The target was the T9SS type A sorting domain-containing protein from Mangrovimonas sp.

Target sequence: MKIKCYYQNQELTVSSQNTITAIHIYDLNGKVFYAIEPKKNNLTISLIDFNMASSVYIVKVQTQQGNFYKKFFVDKRFN

Starting antibody Fv, numbered sequentially along each chain: VH: QVQLQESGPGLVAPSQSLSITCTVSGFSLTSYAVNWVRQPPGKGLEWLGMIIVNGQALYNSALKSRLSISKDNSKSQVFLKMNSLHTDDTARYYCARLSGLYLDYWGQGTTLTVSS VL: DIVLTQSPASLSASVGETVTITCRASGNVDDDLAWYQQKQGKSPQLLVYYASNLADGVPSRFSGSGSGTQYSLKINSLQPEDFGSYYCQHTRRYPWTFGGGTKLEIK

All structures and effects described here are computed predictions, and none was checked by experiment.

## Round 1: VH Q56N and VL Y94F

VH Q56N with VL Y94F was predicted to weaken binding relative to the starting design, which remained the template, the best design so far. In CDR-H2, VH Gln56 had rested against target Phe50 and Asn51 and hydrogen-bonded to the latter's backbone, whereas the shorter asparagine made no lasting contact. In CDR-L3, VL Phe94 kept the tyrosine's contacts with target Asp49 and Phe50. The lost reach of glutamine was therefore the likelier cause.

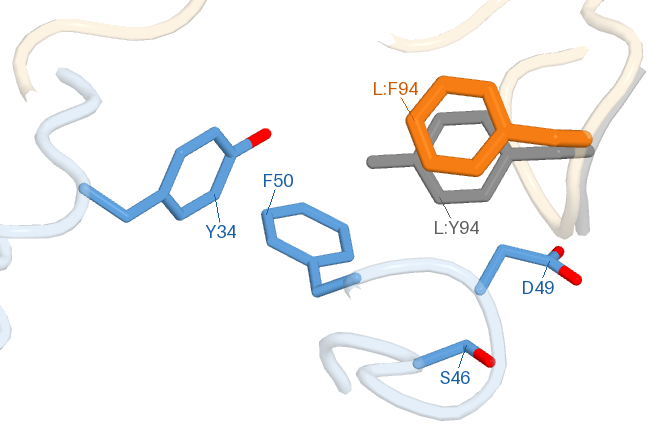
VL Y94F beside target Tyr34, Asp49 and Phe50, with the old side chain gray, the new one orange and target residues blue. Each close-up shows one of several predicted models, with close polar atoms joined by dashes; the description keeps to bonds found in a majority of the models.

## Round 2: VH S99K

VH S99K was predicted to be strongly deleterious. VH Ser99, in CDR-H3, had formed a backbone-to-backbone hydrogen bond with target Glu37, and the mutant could not be placed reliably on the target. Although lysine might seem a natural partner for glutamate, its long, charged side chain may have disturbed the close approach of the two backbones.

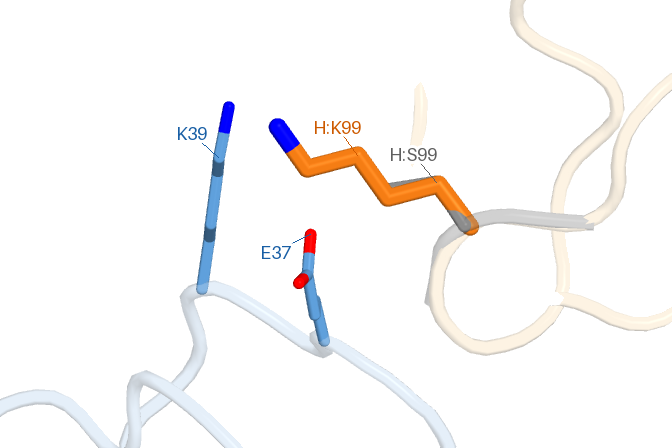
VH S99K laid onto the template's pose, near target Glu37 and Lys39.

## Round 3: VH L58K and VL Y94L

The variant carrying VH L58K and VL Y94L was expected to be a much weaker binder. Both original residues had leaned on target Asp49 and Phe50, and no dependable complex emerged without them. A charge beside the target's phenyl ring was plausibly costly, but the two mutations were not separated.

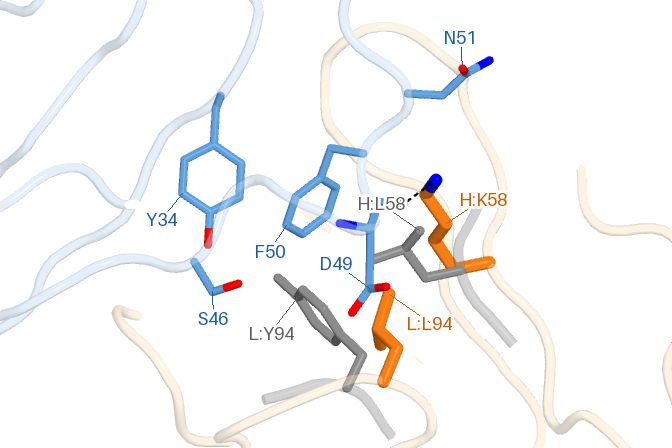
VH L58K and VL Y94L near target Asp49, Phe50 and Asn51.

## Round 4: VH S31G and VL R93G

Together, VH S31G and VL R93G underperformed badly in silico. VH Ser31 in CDR-H1 had only grazed target Ala35, while VL Arg93 in CDR-L3 had formed a salt bridge with target Glu11. The mutant's position on the target was uncertain. Either the missing charge or the flexibility of two new glycines could have contributed.

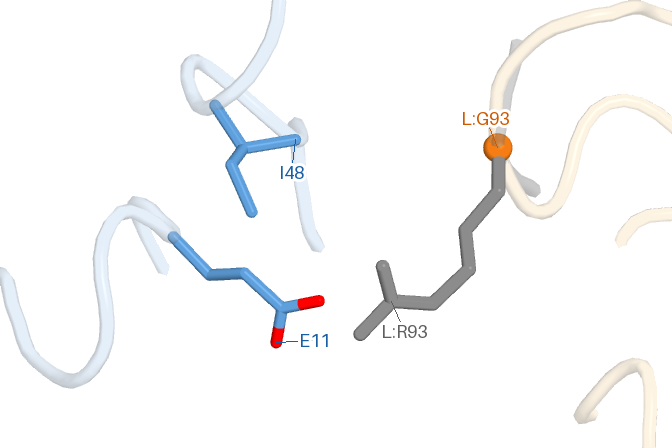
VL R93G superimposed on the template's pose, with target Glu11 and Ile48.

## Round 5: VH Q56K and VH L58N

Combining VH Q56K with VH L58N was predicted to weaken binding sharply. The original CDR-H2 pair had covered target Asp49, Phe50 and Asn51, and the variant found no convincing binding mode. Charged and small polar side chains were probably poor cover for the aromatic ring in that patch.

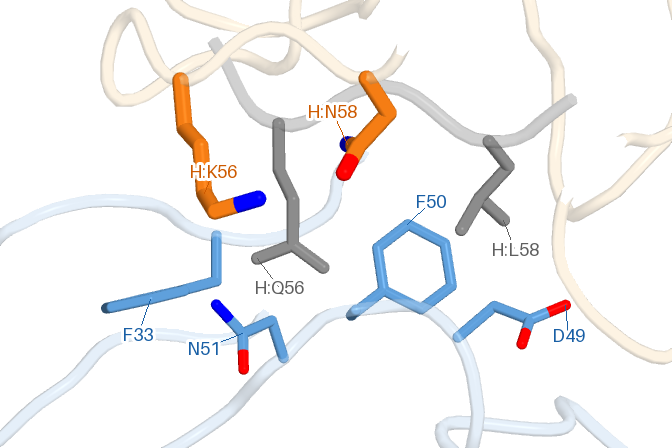
VH Q56K and VH L58N with target Asp49, Phe50 and Asn51.

## Round 6: VH V53A and VL Y94L

VH V53A with VL Y94L outperformed the template in silico, and both mutations were carried forward. In CDR-H2, VH Val53 had touched target Tyr34, whereas alanine lay against target Val32. VL Leu94 gave up target Phe50 but stayed against Asp49, adding a hydrogen bond to it through its own backbone.

Elsewhere, VH Arg97 gained a salt bridge with target Glu37, VH Leu98 met target Tyr34, and VL Tyr49 met target Lys39. VH Gln56 lost target Phe50, and VL Arg93 lost its bridge to target Glu11. The smaller side chains may have let the Fv settle differently, though neither could be credited alone.

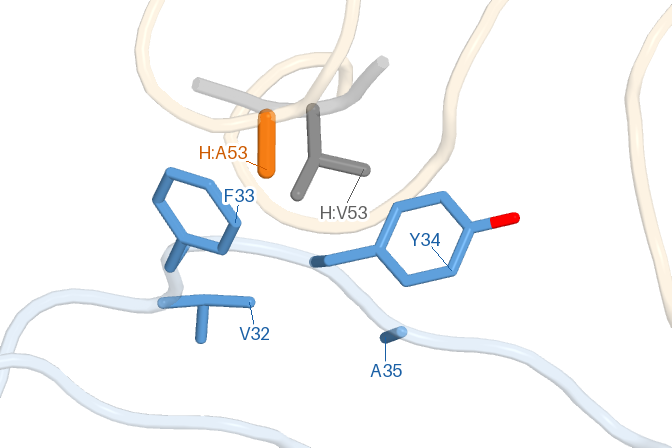
VH V53A beside target Val32, Phe33, Tyr34 and Ala35.

## Round 7: VH N54F

A much weaker binder was expected from VH N54F. VH Asn54 in CDR-H2 had lain against target Phe33. Phenylalanine kept that contact, added a backbone hydrogen bond to the same residue and reached target Lys31. These apparent gains did not explain the result.

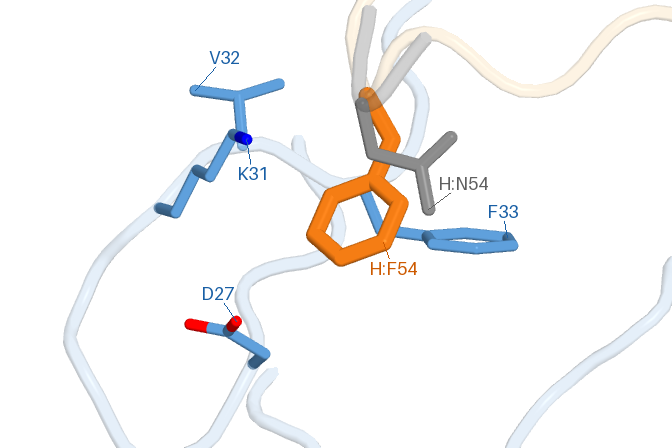
VH N54F among target Asp27, Lys31, Val32 and Phe33.

## Round 8: VH N54Y and VH Q56F

The pair VH N54Y and VH Q56F was predicted to be highly deleterious. In the template, VH Asn54 touched target Phe33 and VH Gln56 hydrogen-bonded to the backbone of target Asn51. The mutant had no well-defined placement. Phenylalanine could not supply the amide's hydrogen bond, and round 7 suggested that a ring at VH position 54 was itself unwelcome.

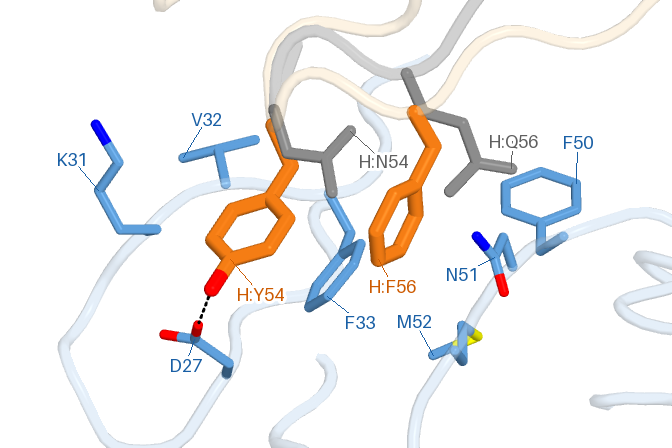
VH N54Y and VH Q56F near target Lys31, Phe33, Phe50 and Asn51.

## Round 9: VL L94F

VL L94F was predicted to strengthen binding and entered the template. Phenylalanine preserved the leucine's packing and backbone hydrogen bond with target Asp49 while extending to target Phe50, which VH Gln56 also regained. An aromatic ring apparently covered the target's ring better than a branched aliphatic group did. The round did not show whether phenylalanine surpassed the original tyrosine.

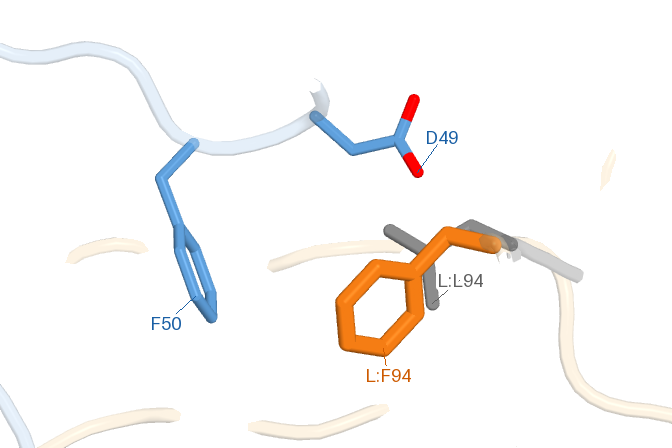
VL L94F with target Asp49 and Phe50.

## Round 10: VH G100K

VH G100K underperformed the new template by a wide margin in silico. VH Gly100 in CDR-H3 had shared a main-chain hydrogen bond with target Glu37, and the lysine variant gave no trustworthy complex. Glycine fits tight spaces and adopts backbone angles that other residues resist, and either property may have mattered here.

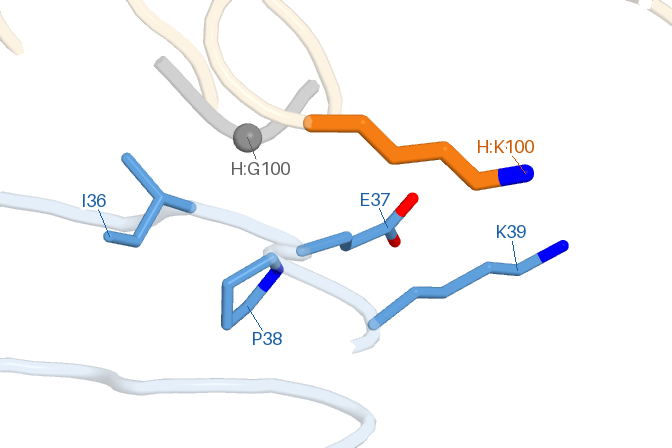
VH G100K beside target Ile36, Glu37, Pro38 and Lys39.

## Round 11: VH S99L and VL Y49H

With VH S99L and VL Y49H, the Fv was expected to be a far weaker binder. VH Ser99 had paired with the backbone of target Glu37, while the framework residue VL Tyr49 had lain along target Lys39 and hydrogen-bonded to its backbone. No reliable arrangement remained. Leucine may have crowded CDR-H3, and histidine may have lacked tyrosine's reach.

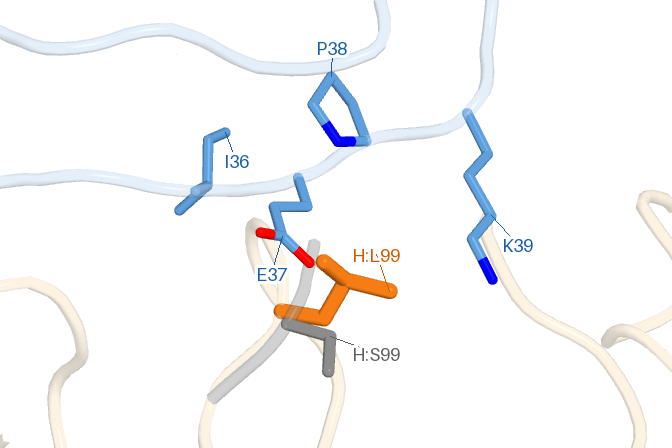
VH S99L overlaid on the template's pose, near target Ile36 to Lys39.

## Round 12: VL Y49E

On its own, VL Y49E was predicted to weaken binding greatly. Tyrosine had offered target Lys39 both a packing surface and a hydrogen bond, and the glutamate variant could not be positioned with confidence. An opposite charge seemed to be no substitute for the ring and its hydroxyl.

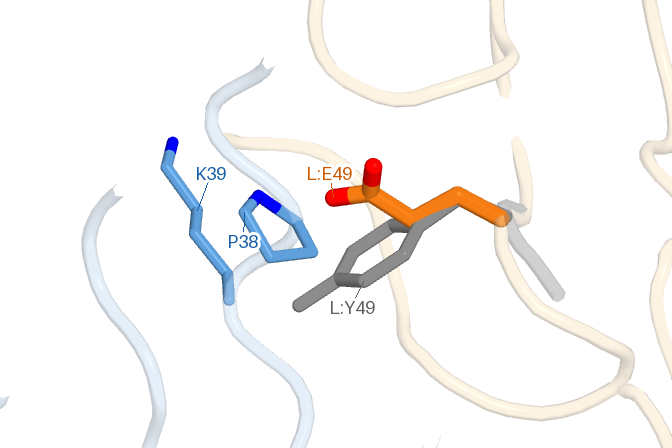
VL Y49E next to target Pro38 and Lys39.

## Round 13: VH A53V and VH N54G

VH A53V with VH N54G was predicted to be deleterious. The restored valine touched target Val32, as alanine had, and glycine exchanged the asparagine's packing against target Phe33 for a backbone hydrogen bond. Farther away, VH Tyr32 lost target Ala35, VH Leu98 lost target Ile36, and the salt bridge from VH Arg97 to target Glu37 disappeared. Changes in CDR-H2 thus appeared to affect the seating of the other VH loops.

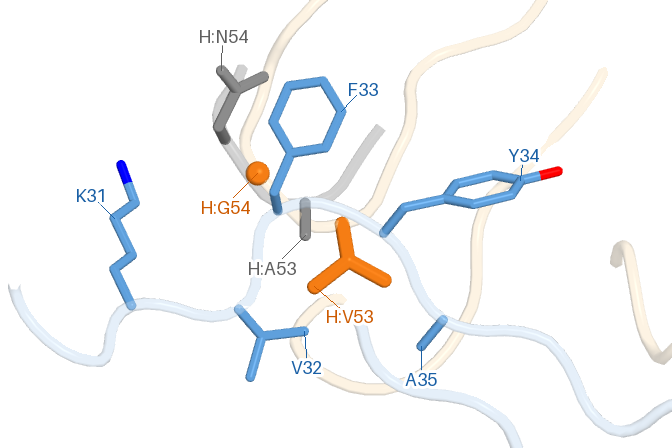
VH A53V and VH N54G along target Lys31 to Ala35.

## Round 14: VH Q56N and VH S99K

A large predicted loss of binding followed VH Q56N with VH S99K. The original residues had hydrogen-bonded to the target backbone at Asn51 and Glu37, respectively, and the variant's placement was unresolved. The lysine alone had done comparable harm in round 2 and may have sufficed here.

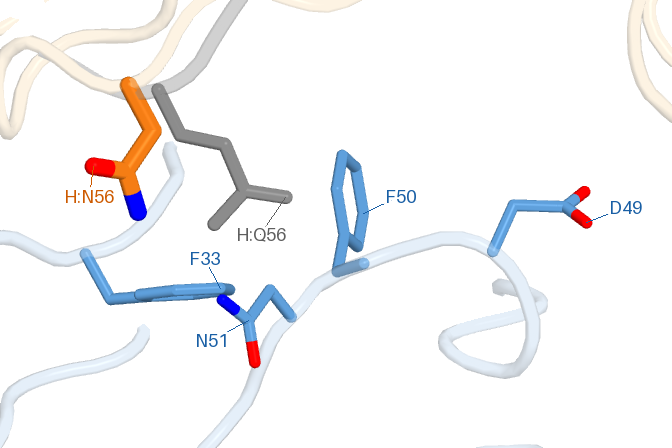
VH Q56N laid onto the template's pose, with target Phe33, Phe50 and Asn51.

## Round 15: VH I52L and VH N54D

The combination of VH I52L and VH N54D underperformed severely in silico. VH Ile52 in CDR-H2 had nestled among target Phe33, Tyr34 and Phe50, with VH Asn54 also touching the first of these. The mutant yielded no credible complex. Altered branching could have spoiled the fit, or a carboxylate could have been unfavorable beside the aromatic cluster.

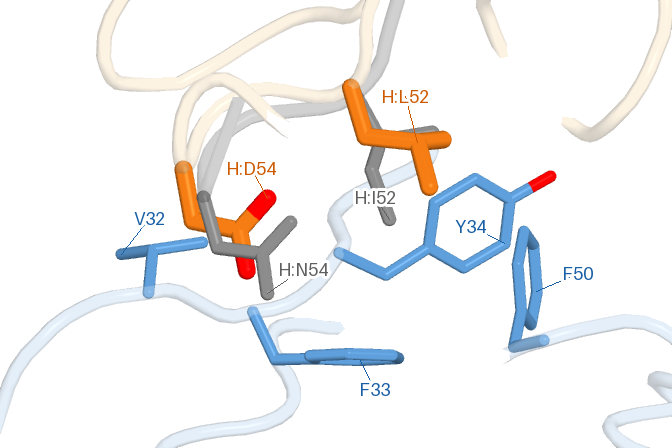
VH I52L and VH N54D superimposed on the template's pose, near target Phe33, Tyr34 and Phe50.

## Round 16: VL R92I and VL W96Y

VL R92I and VL W96Y, both in CDR-L3, were expected to give a much weaker binder. VL Arg92 had formed a salt bridge with target Glu11, whereas isoleucine made no persistent contact. At VL position 96, either ring only brushed target Tyr34. The bridge from VH Arg97 to target Glu37 was also lost, and gains such as a bridge from VL Asp32 to target Lys40 did not compensate. Removing the arginine was the more obvious suspect, although the tryptophan may have supported the loops.

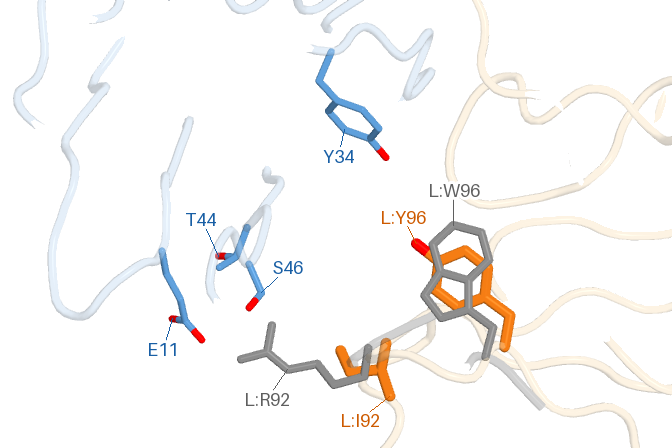
VL R92I and VL W96Y with target Glu11, Tyr34, Thr44 and Ser46.

## Round 17: VH M50F

VH M50F was predicted to be strongly deleterious. VH Met50 in CDR-H2 had contacted target Phe50, and the new ring reached target Tyr34 as well. Despite further gains elsewhere, hydrogen bonds to the target backbone were lost, from VH Tyr102 to Glu37 and Pro38 and from VL Tyr49 to Lys39. The rigid ring may have shifted the Fv away from that target loop.

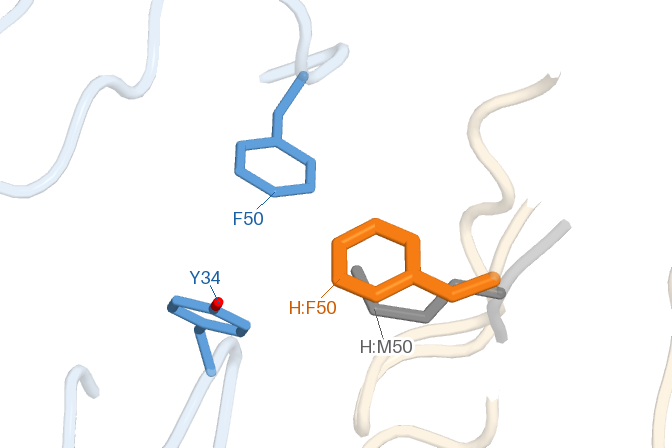
VH M50F beside target Tyr34 and Phe50.

## Round 18: VH S31I and VH S99G

VH S31I with VH S99G was predicted to be beneficial, and both mutations were kept. VH Ile31 touched target Val32, Tyr34 and Ala35 only lightly, as serine had, and also grazed target His24. VH Gly99 retained the backbone hydrogen bond with target Glu37. VH Leu58 gained contact with target Asp49, while VH Asp104 came near target Glu37, a potentially repulsive pairing. Glycine may have eased the approach of CDR-H3, consistent with the poor showing of larger residues there, but neither mutation was tried alone.

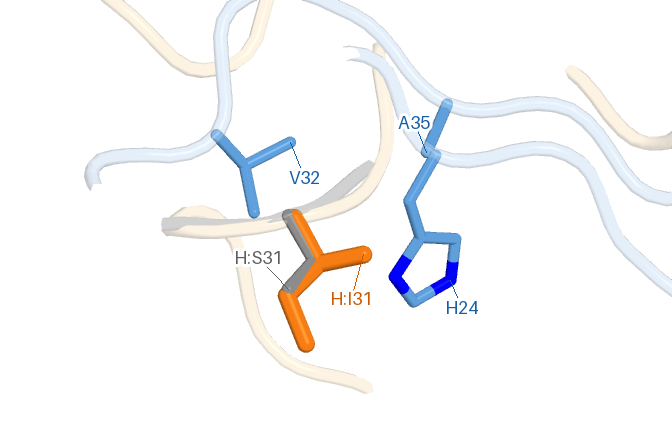
VH S31I near target His24, Val32 and Ala35.

## The final design

The round 18 variant was the best overall and was expected to be a far stronger binder than the starting Fv. It differed from the start by VH S31I, VH V53A, VH S99G and VL Y94F.

Final sequence: VH: QVQLQESGPGLVAPSQSLSITCTVSGFSLTIYAVNWVRQPPGKGLEWLGMIIANGQALYNSALKSRLSISKDNSKSQVFLKMNSLHTDDTARYYCARLGGLYLDYWGQGTTLTVSS VL: DIVLTQSPASLSASVGETVTITCRASGNVDDDLAWYQQKQGKSPQLLVYYASNLADGVPSRFSGSGSGTQYSLKINSLQPEDFGSYYCQHTRRFPWTFGGGTKLEIK

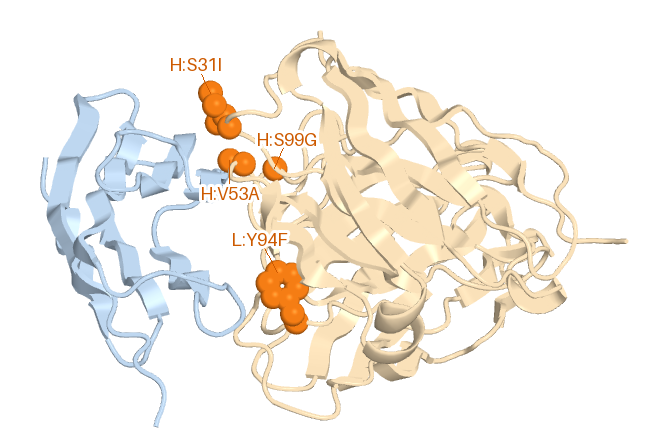
The final complex, with the target pale blue, the binder pale orange and side chains that differ from the start as orange spheres.

## What the predictions favored

The target's aromatic patch of Phe33, Tyr34 and Phe50 was best served by aliphatic side chains at VH Met50, Ile52 and Leu58, with a ring preferred over leucine at VL position 94. At its edge, the best design had a small VH Ala53 and neutral amides at VH Asn54 and Gln56, the latter long enough to reach the backbone of target Asn51.

The target loop from Glu37 to Lys39 was recognized largely through its backbone. The predictions favored glycine or serine at VH position 99, glycine at VH position 100, and retention of the hydrogen bonds from VH Tyr102 and VL Tyr49. They also favored designs that kept the salt bridges from VH Arg97 to target Glu37 and from VL Arg92 to target Glu11.

The clearest things to avoid were lysine at VH positions 99 and 100, phenylalanine at VH positions 50 and 54, and glutamate at VL position 49. Neither a complementary charge nor extra packing was enough in itself to strengthen predicted binding.